# Antibody substitutions against DNA polymerase III subunit alpha

A lone cysteine lies on a strand of this binding site, with several glutamates nearby. The target is bacterial DNA polymerase III subunit alpha, or possibly one domain of it, and the binder is an antibody Fv.

Target sequence: MNNNLLRMVYFEQEDILHLTLSAEPEAGCVEISPHITAELNEQGELIGIEIMNARAFLRDVILETVQAKLLQLSRAPTA

Starting design: VH: QVQLVQSGAEVKKPGASVKVSCKAFGYTFTDRFIHWVRQAPGQGLEWVGWIDPENGVTNYAQKFQGRVTMTRDTSISTAYMELSRLRSDDTAVYYCARPRGARKDAGIWGQGTMVTVSS VL: DIQMTQSPSSVSASVGDRVTIACRASESIRNYLNWYQQRPGKAPQLLIYAASNLASGVPSRFSGSGSGTDFTLTINSLQPEDFATYYCQQVVKSPYTFGGGTKLEIK

Modelled complex:
């Protein structure tokens, strides 16, 4: 599925980030990892994502991505 | 200050309808669901359904399907729950509530609206 | 529907006591469980979300534990304001059902 983001809301006091991918009704959810919930329709398709402790999550993902990319650049082959 | 303020008590006869309002203050009304929960006198809490105020999409407990209608008016930050074909066992306090985040709890509750259904 | 069973239905205790309240789900709800406190004549208030996280402003004498199907609310060193009814609620799938409640009374 492509990433059709209908809206993104950050609840600052609660540190919760919510992504709405579809307007369909939620029928259930599943824990992707601690603090991350996938919201699903009746067919089990992803319609939303809720992330608790969103600041820590974003920090960790950003750092991991940048560090991995730096390693790639340092190993670039020579012609 | 975040709060939900509900309409006043209602007394209805069996077969009538009731419409309870829930006005939101202190936050962006369309960012969070509104849940409706009822409590019959001396009884526990019963989830009725939710509405997404952004788009008007609803989800109702099957027990209420066909009798409940949840709506909203975003221009006045107000959610509504209408229950039709009332019976005496619909006598309850009806609460609206909103979550901490988008959907998954009831972090703020309205004060409740007593609906009494008697012949 | 997921059924939520609370036990006991009531408990008598004294100020300063430690009380535990159990909640069992009819199928796994992982950690998608909330606890609420309702004082007589008042609306419920959120105590704990995601099984173990204290809601804002809730005293540290409250704690939640459990995952899957079996959950516990613990109140350490009861205070006079803690005499209320407590409800669990699952939020993994609609309808978002509540337990039957546990009334905590002063002995």
């Amino acid at each position: 599925m492509n990433n059709n983001l209908l809206r993104m809301v950050y609840f600052e006091q609660e540190d919760i980030l919510h992504l709405t991918l579809s307007a369909e009704p939620e029928a259930g959810c599943v824990e992707i990892s601690p603090h991350i919930t996938a919201e699903l329709n009746e067919q089990g398709e992803l319609i939303g994502i809720e992330i608790m402790n969103a600041r820590a999550f974003l920090r960790d993902v950003i750092l991991e991505t940048v560090q991995a990319k730096l390693l790639q650049l340092s190993r670039a082959p020579t012609a | 200050q975040v709060q939900l303020v509900q309409s006043g008590a209602e007394v209805k006869k069996p077969g009538a309808s009731v419409k309870v309002s829930c006005k939101a203050f202190g936050y962006t009304f369309t960012d969070r669901f509104i849940h409706w929960v009822r409590q019959a006198p001396g009884q526990g809490l019963e989830w009725v359904g939710w509405i997404d105020p952004e788009n008007g999409v609803t989800n109702y407990a099957q027990k209420f399907q066909g009798r409940v209608t949840m709506t909203r008016d975003t221009s006045i930050s107000t959610a509504y729950m209408e229950l039709s074909r009332l019976r005496s066992d619909d006598t309850a306090v009806y609460y609206c509530a909103r979550p901490r985040g988008a959907r998954k709890d009831a972090g703020i509750w309205g004060q409740g609206t007593m609906v009494t259904v008697s012949s | 529907d997921i059924q939520m069973t609370q036990s006991p239905s009531s408990v008598s205790a004294s100020v300063g006591d430690r009380v535990t309240i159990a909640c069992r789900a009819s199928e796994s709800i992982r950690n998608y469980l909330n606890w609420y406190q309702q004082r007589p004549g008042k609306a419920p208030q959120l105590l704990i979300y995601a099984a173990s996280n204290l809601a804002s402003g809730v005293p540290s004498r409250f704690s939640g534990s459990g995952s899957g199907t079996d959950f516990t609310l613990t109140i350490n060193s009861l205070q006079p304001e803690d005499f209320a009814t407590y409800y669990c609620q699952q939020v993994v799938k609609s309808p978002y059902t509540f337990g039957g409640g546990t009334k905590l009374e002063i002995k």

Every structure and effect described here comes from computation, not measurement. Numbering is sequential along each chain, and binder residues are marked heavy or light. Each variant is built on and compared with the current lead, initially the starting design.

## Variant 1

Q: Heavy R32, in CDR-H1, rests against target F11 and forms a salt bridge with target E14. Does R to G at position 32 leave predicted binding unchanged?

A: No, predicted binding drops sharply, and the complex cannot be modelled confidently. Glycine has no side chain, so both interactions are presumably lost.

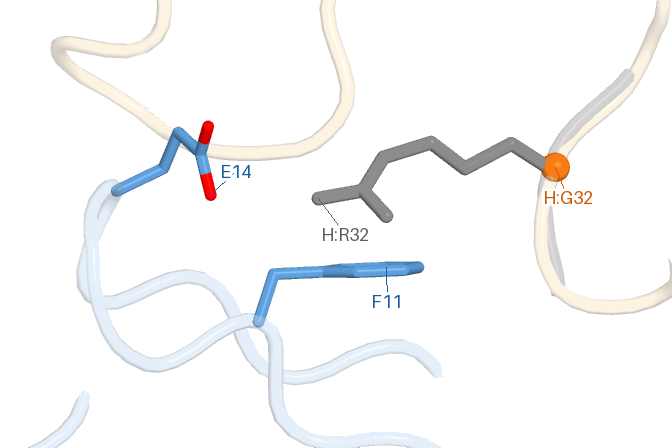
R to G at heavy position 32, overlaid on the earlier pose near target F11 and E14, with the old side chain gray, the new residue orange and the target blue. The close-ups each come from a single predicted structure, whose polar contacts are dashed; some don't hold up in repeat predictions, and the text doesn't count them.

## Variant 2

Q: Heavy A102, in CDR-H3, touches target F11 and H18, and its backbone hydrogen-bonds to target E50. Estimate whether A to W at position 102 improves, impairs or maintains binding.

A: It is predicted to impair binding. No reliable pose emerges, perhaps because the indole is too large for the space alanine occupies.

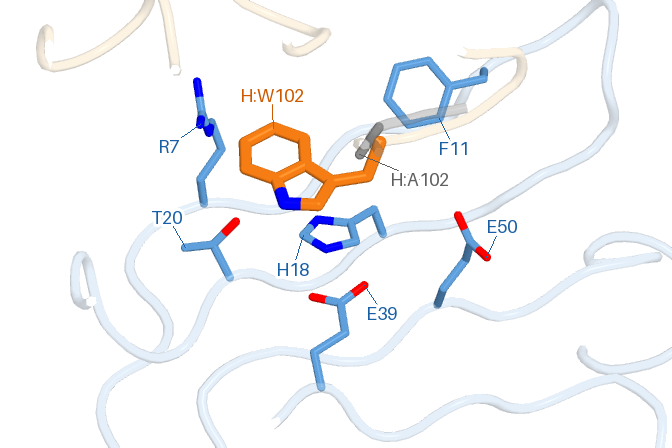
A to W at heavy position 102, near target F11, H18 and E50.

## Variant 3

Q: Light V92, in CDR-L3, lies against the cysteine, target C29, and their backbones share a hydrogen bond. Does V to F at position 92 reduce predicted affinity?

A: No, predicted affinity seems steady. Phenylalanine keeps both contacts, so the ring appears tolerated without adding much. The current lead retains valine.

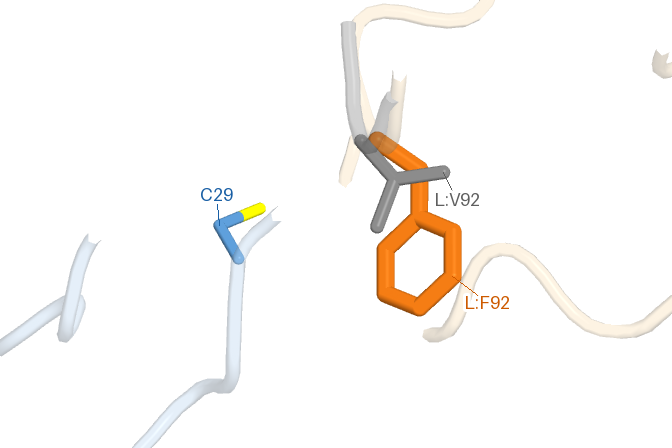
V to F at light position 92, beside target C29.

## Variant 4

Q: Heavy G101, in CDR-H3, only grazes target F11, I16 and E50. Would you expect G to A at position 101 to push affinity up or down?

A: Far down, in the prediction, with no dependable pose. The loop may need glycine's backbone freedom, or may lack room for even a methyl group.

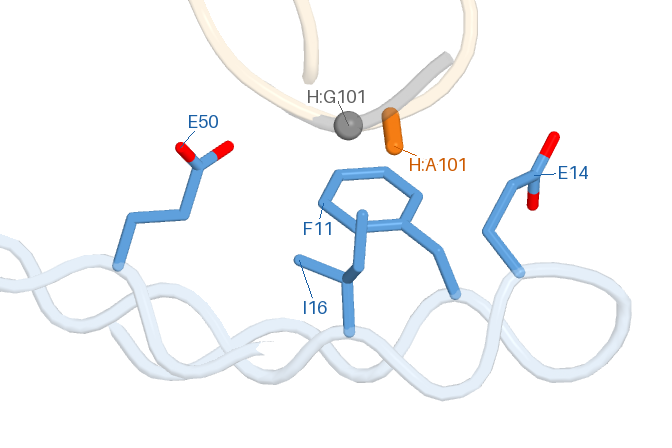
G to A at heavy position 101, near target F11, I16 and E50.

## Variant 5

Q: Heavy R103, in CDR-H3, hydrogen-bonds to target H18 and forms salt bridges with target E26 and E39. Light V92 contacts target C29. What do R to Y at heavy position 103 and V to F at light position 92 do to affinity?

A: They greatly lower predicted affinity and leave the pose uncertain. The light substitution is neutral alone, so suspicion falls on losing arginine's charge between two glutamates.

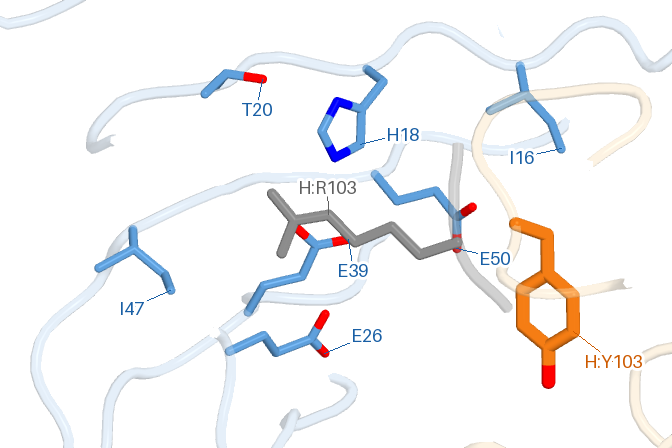
R to Y at heavy position 103, near target H18, E26 and E39.

## Variant 6

Q: Light V92 meets target C29 through packing and a backbone hydrogen bond. Should we worry that V to L at position 92 might spoil binding?

A: No, it is predicted to enhance binding, and this variant becomes the current lead. The contacts stay the same. Leucine may simply fit against the cysteine better than shorter valine or bulkier phenylalanine.

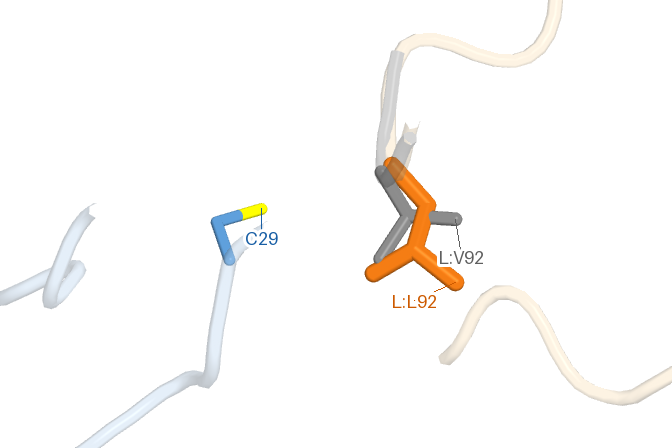
V to L at light position 92, beside target C29.

## Variant 7

Q: Heavy N55, in CDR-H2, brushes target A23. Light Y32, in CDR-L1, lies across target C29, E31 and T37, hydrogen-bonding to T37 and the E31 backbone. Do N to M at heavy position 55 and Y to H at light position 32 leave binding unchanged?

A: No, modelled binding goes down. Methionine settles against target A23, but histidine keeps only the C29 contact. Heavy D52 replaces heavy E54 in a salt bridge to target R7, and heavy A102 loses its bond to target E50. Losing tyrosine's contacts is a plausible cause, though neither substitution is tested alone.

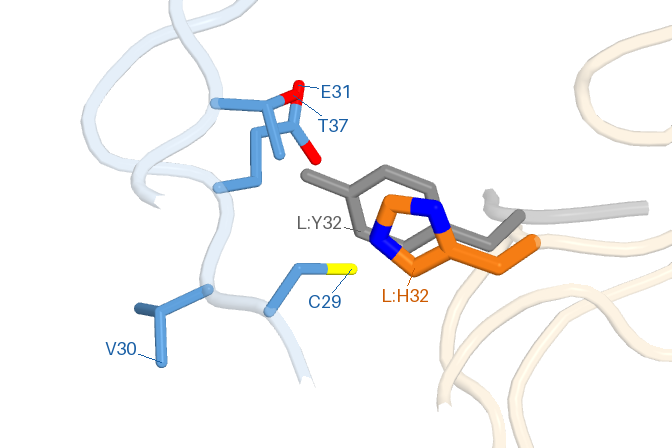
Y to H at light position 32, near target C29, E31 and T37.

## Variant 8

Q: Heavy R32 engages target F11 and E14, while heavy G101 skims target F11, I16 and E50. Estimate how R to D at position 32 with G to S at position 101 affects binding.

A: Predicted binding is severely impaired, and no convincing complex forms. Aspartate may repel target E14 and serine may strain the loop, but their effects cannot be separated.

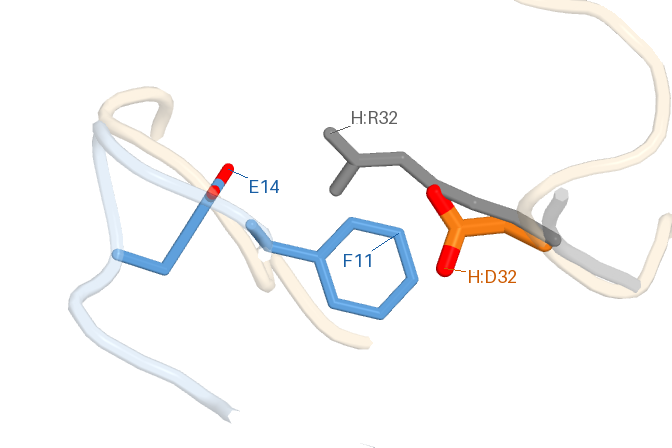
R to D at heavy position 32, overlaid on the earlier pose near target F11 and E14.

## Variant 9

Q: Heavy R32 offers packing to target F11 and a positive charge to target E14. Does R to Y at position 32 reduce affinity?

A: Yes, computed affinity falls steeply, and the pose is unreliable. Tyrosine could in principle pack against phenylalanine, so this result and the glycine variant suggest that the charge matters.

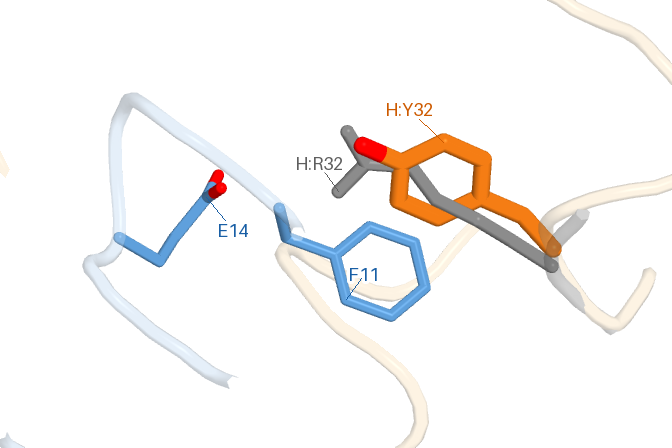
R to Y at heavy position 32, near target F11 and E14.

## Variant 10

Q: Heavy G101 lightly touches target F11, I16 and E50, and heavy R103 reaches target H18, E26 and E39. In your view, do G to S at position 101 and R to F at position 103 push affinity up or down?

A: Predicted affinity goes far down, with no trustworthy pose. Phenylalanine cannot make arginine's polar contacts, and serine restricts the backbone more than glycine. Either could be responsible.

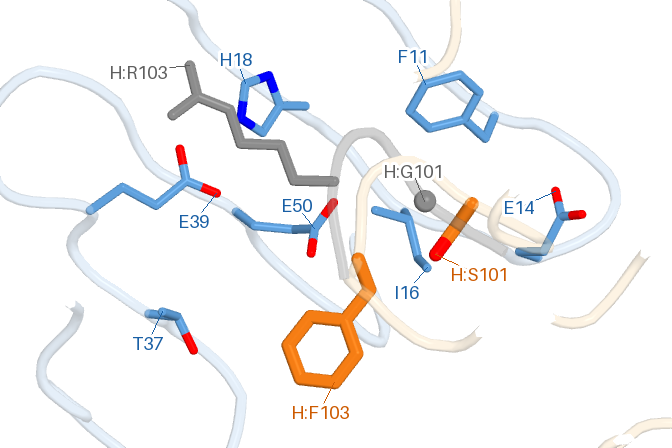
G to S at heavy position 101 and R to F at heavy position 103, overlaid on the earlier pose near target F11, H18 and E39.

## Variant 11

Q: Light L92 sits against target C29 and bonds to its backbone. What does L to A at position 92 do to affinity?

A: It lowers predicted affinity drastically, and the binder cannot be placed with confidence. Alanine could still offer the backbone bond, so side-chain packing probably matters, as valine, phenylalanine and leucine all fare better.

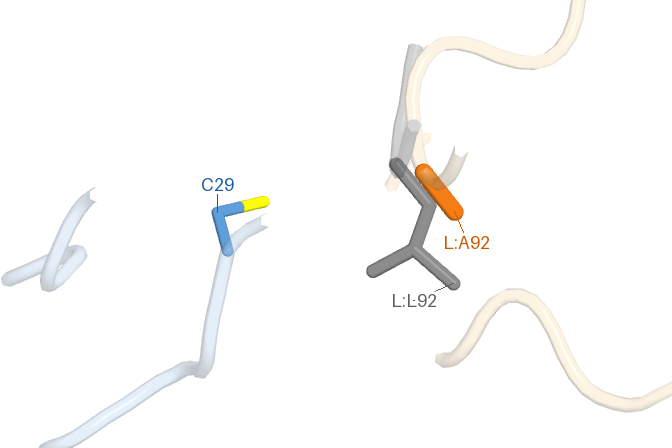
L to A at light position 92, overlaid on the earlier pose beside target C29.

## Variant 12

Q: Heavy K104, in CDR-H3, forms a salt bridge with target E26 and touches target C29. Is there reason to fear that K to R at position 104 wrecks binding?

A: No, predicted binding improves greatly, making this the current lead. Arginine keeps both contacts, while a salt bridge to target R7 shifts from heavy E54 to heavy D31. The broad guanidinium group may suit the acidic patch better than lysine's amine.

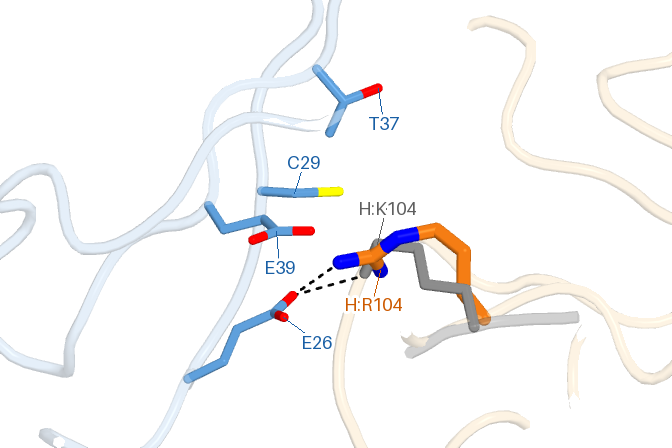
K to R at heavy position 104, near target E26, C29 and E39.

## Variant 13

Q: In CDR-L1, light R30 grazes target E31, and light N31 grazes target E31 and P34. Do R to S at position 30 and N to S at position 31 leave binding unchanged?

A: No, predicted binding goes up, and both substitutions join the current lead. Light S30 now nestles against target E31, which light S31 only brushes. The salt bridge to target R7 returns from heavy D31 to heavy E54. Smaller side chains may let the loop sit closer, but neither can take the credit alone.

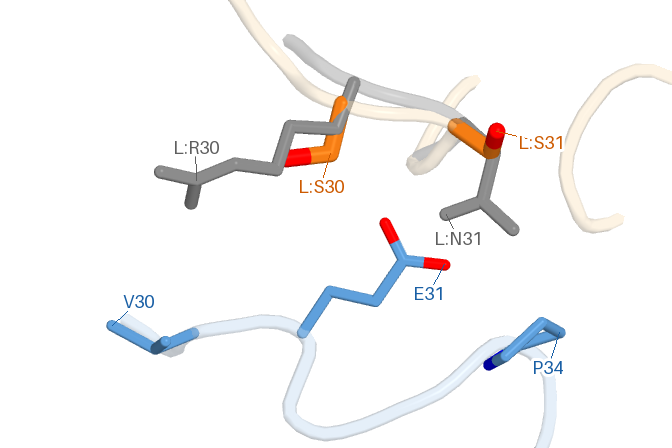
R to S at light position 30 and N to S at light position 31, near target V30, E31 and P34.

## Variant 14

Q: Heavy R32 contacts target F11 and E14, and heavy G101 just reaches target F11, I16 and E50. Estimate whether R to K at position 32 with G to Y at position 101 improves, impairs or maintains binding.

A: The pair is predicted to impair binding severely, leaving no clear pose. Lysine keeps the charge, and even alanine is poorly tolerated at heavy position 101, so tyrosine may be enough to explain the loss. Lysine alone is untested.

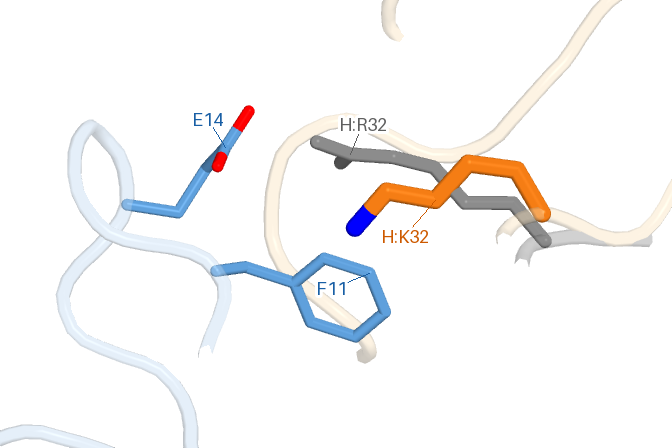
R to K at heavy position 32, overlaid on the earlier pose near target F11 and E14.

## Variant 15

Q: In the current lead, heavy R104 forms salt bridges with target E26 and E39 and lies against target C29. Does R to N at position 104 reduce affinity?

A: Yes, modelled affinity decreases sharply. Asparagine makes only a hydrogen bond to target E26. Heavy R100 gains contact with target I16, while light S94 loses a backbone bond to target A27. The order of arginine, then lysine, with asparagine also far behind arginine, suggests a preference for a long side chain with a broad positive tip.

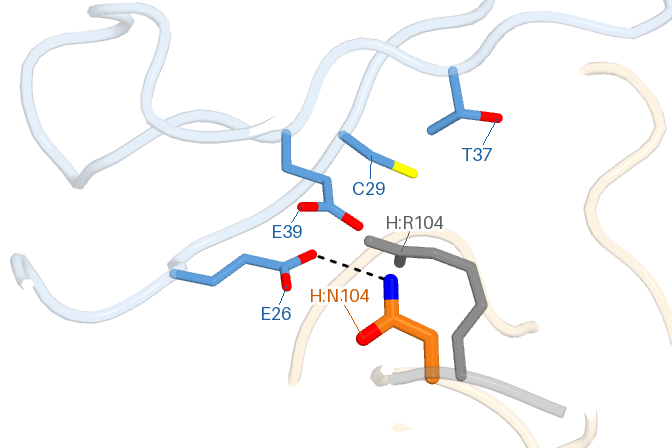
R to N at heavy position 104, near target E26, C29 and E39.

## Variant 16

Q: Light Y96, in CDR-L3, makes glancing contact with target E26. Would you say Y to H at position 96 pushes affinity up or down?

A: Neither direction, the prediction suggests, so the current lead keeps tyrosine. Histidine has no consistent target contact. Heavy T30 gains a backbone hydrogen bond to target R7, and heavy R104 loses its salt bridge to target E39. Light position 96 seems peripheral.

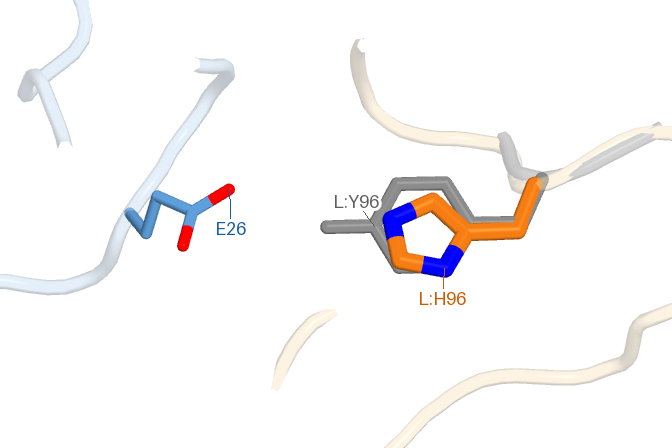
Y to H at light position 96, near target E26.

## What the target wants

The best design is variant 13, predicted to bind far better than the start. It carries heavy R104 and light S30, S31 and L92.

Final design: VH: QVQLVQSGAEVKKPGASVKVSCKAFGYTFTDRFIHWVRQAPGQGLEWVGWIDPENGVTNYAQKFQGRVTMTRDTSISTAYMELSRLRSDDTAVYYCARPRGARRDAGIWGQGTMVTVSS VL: DIQMTQSPSSVSASVGDRVTIACRASESISSYLNWYQQRPGKAPQLLIYAASNLASGVPSRFSGSGSGTDFTLTINSLQPEDFATYYCQQVLKSPYTFGGGTKLEIK

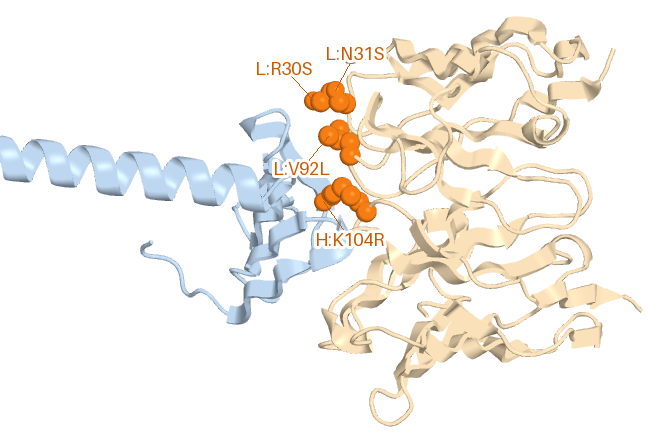
The whole final complex, with the target pale blue, the binder pale orange and side chains that differ from the start as orange spheres.

The predictions favor arginines facing the target's glutamates: heavy R32 at target E14, alongside heavy R98, and heavy R103 and R104 at target E26 and E39. Near target F11 they favor small residues, namely heavy G101 and A102. Around target C29 they favor leucine at light position 92 and, on the evidence of paired substitutions only, tyrosine at light position 32 and serines at light positions 30 and 31.

They argue against removing the positive charge at heavy positions 32, 103 or 104, adding bulk at heavy positions 101 or 102, and trimming light position 92 to alanine.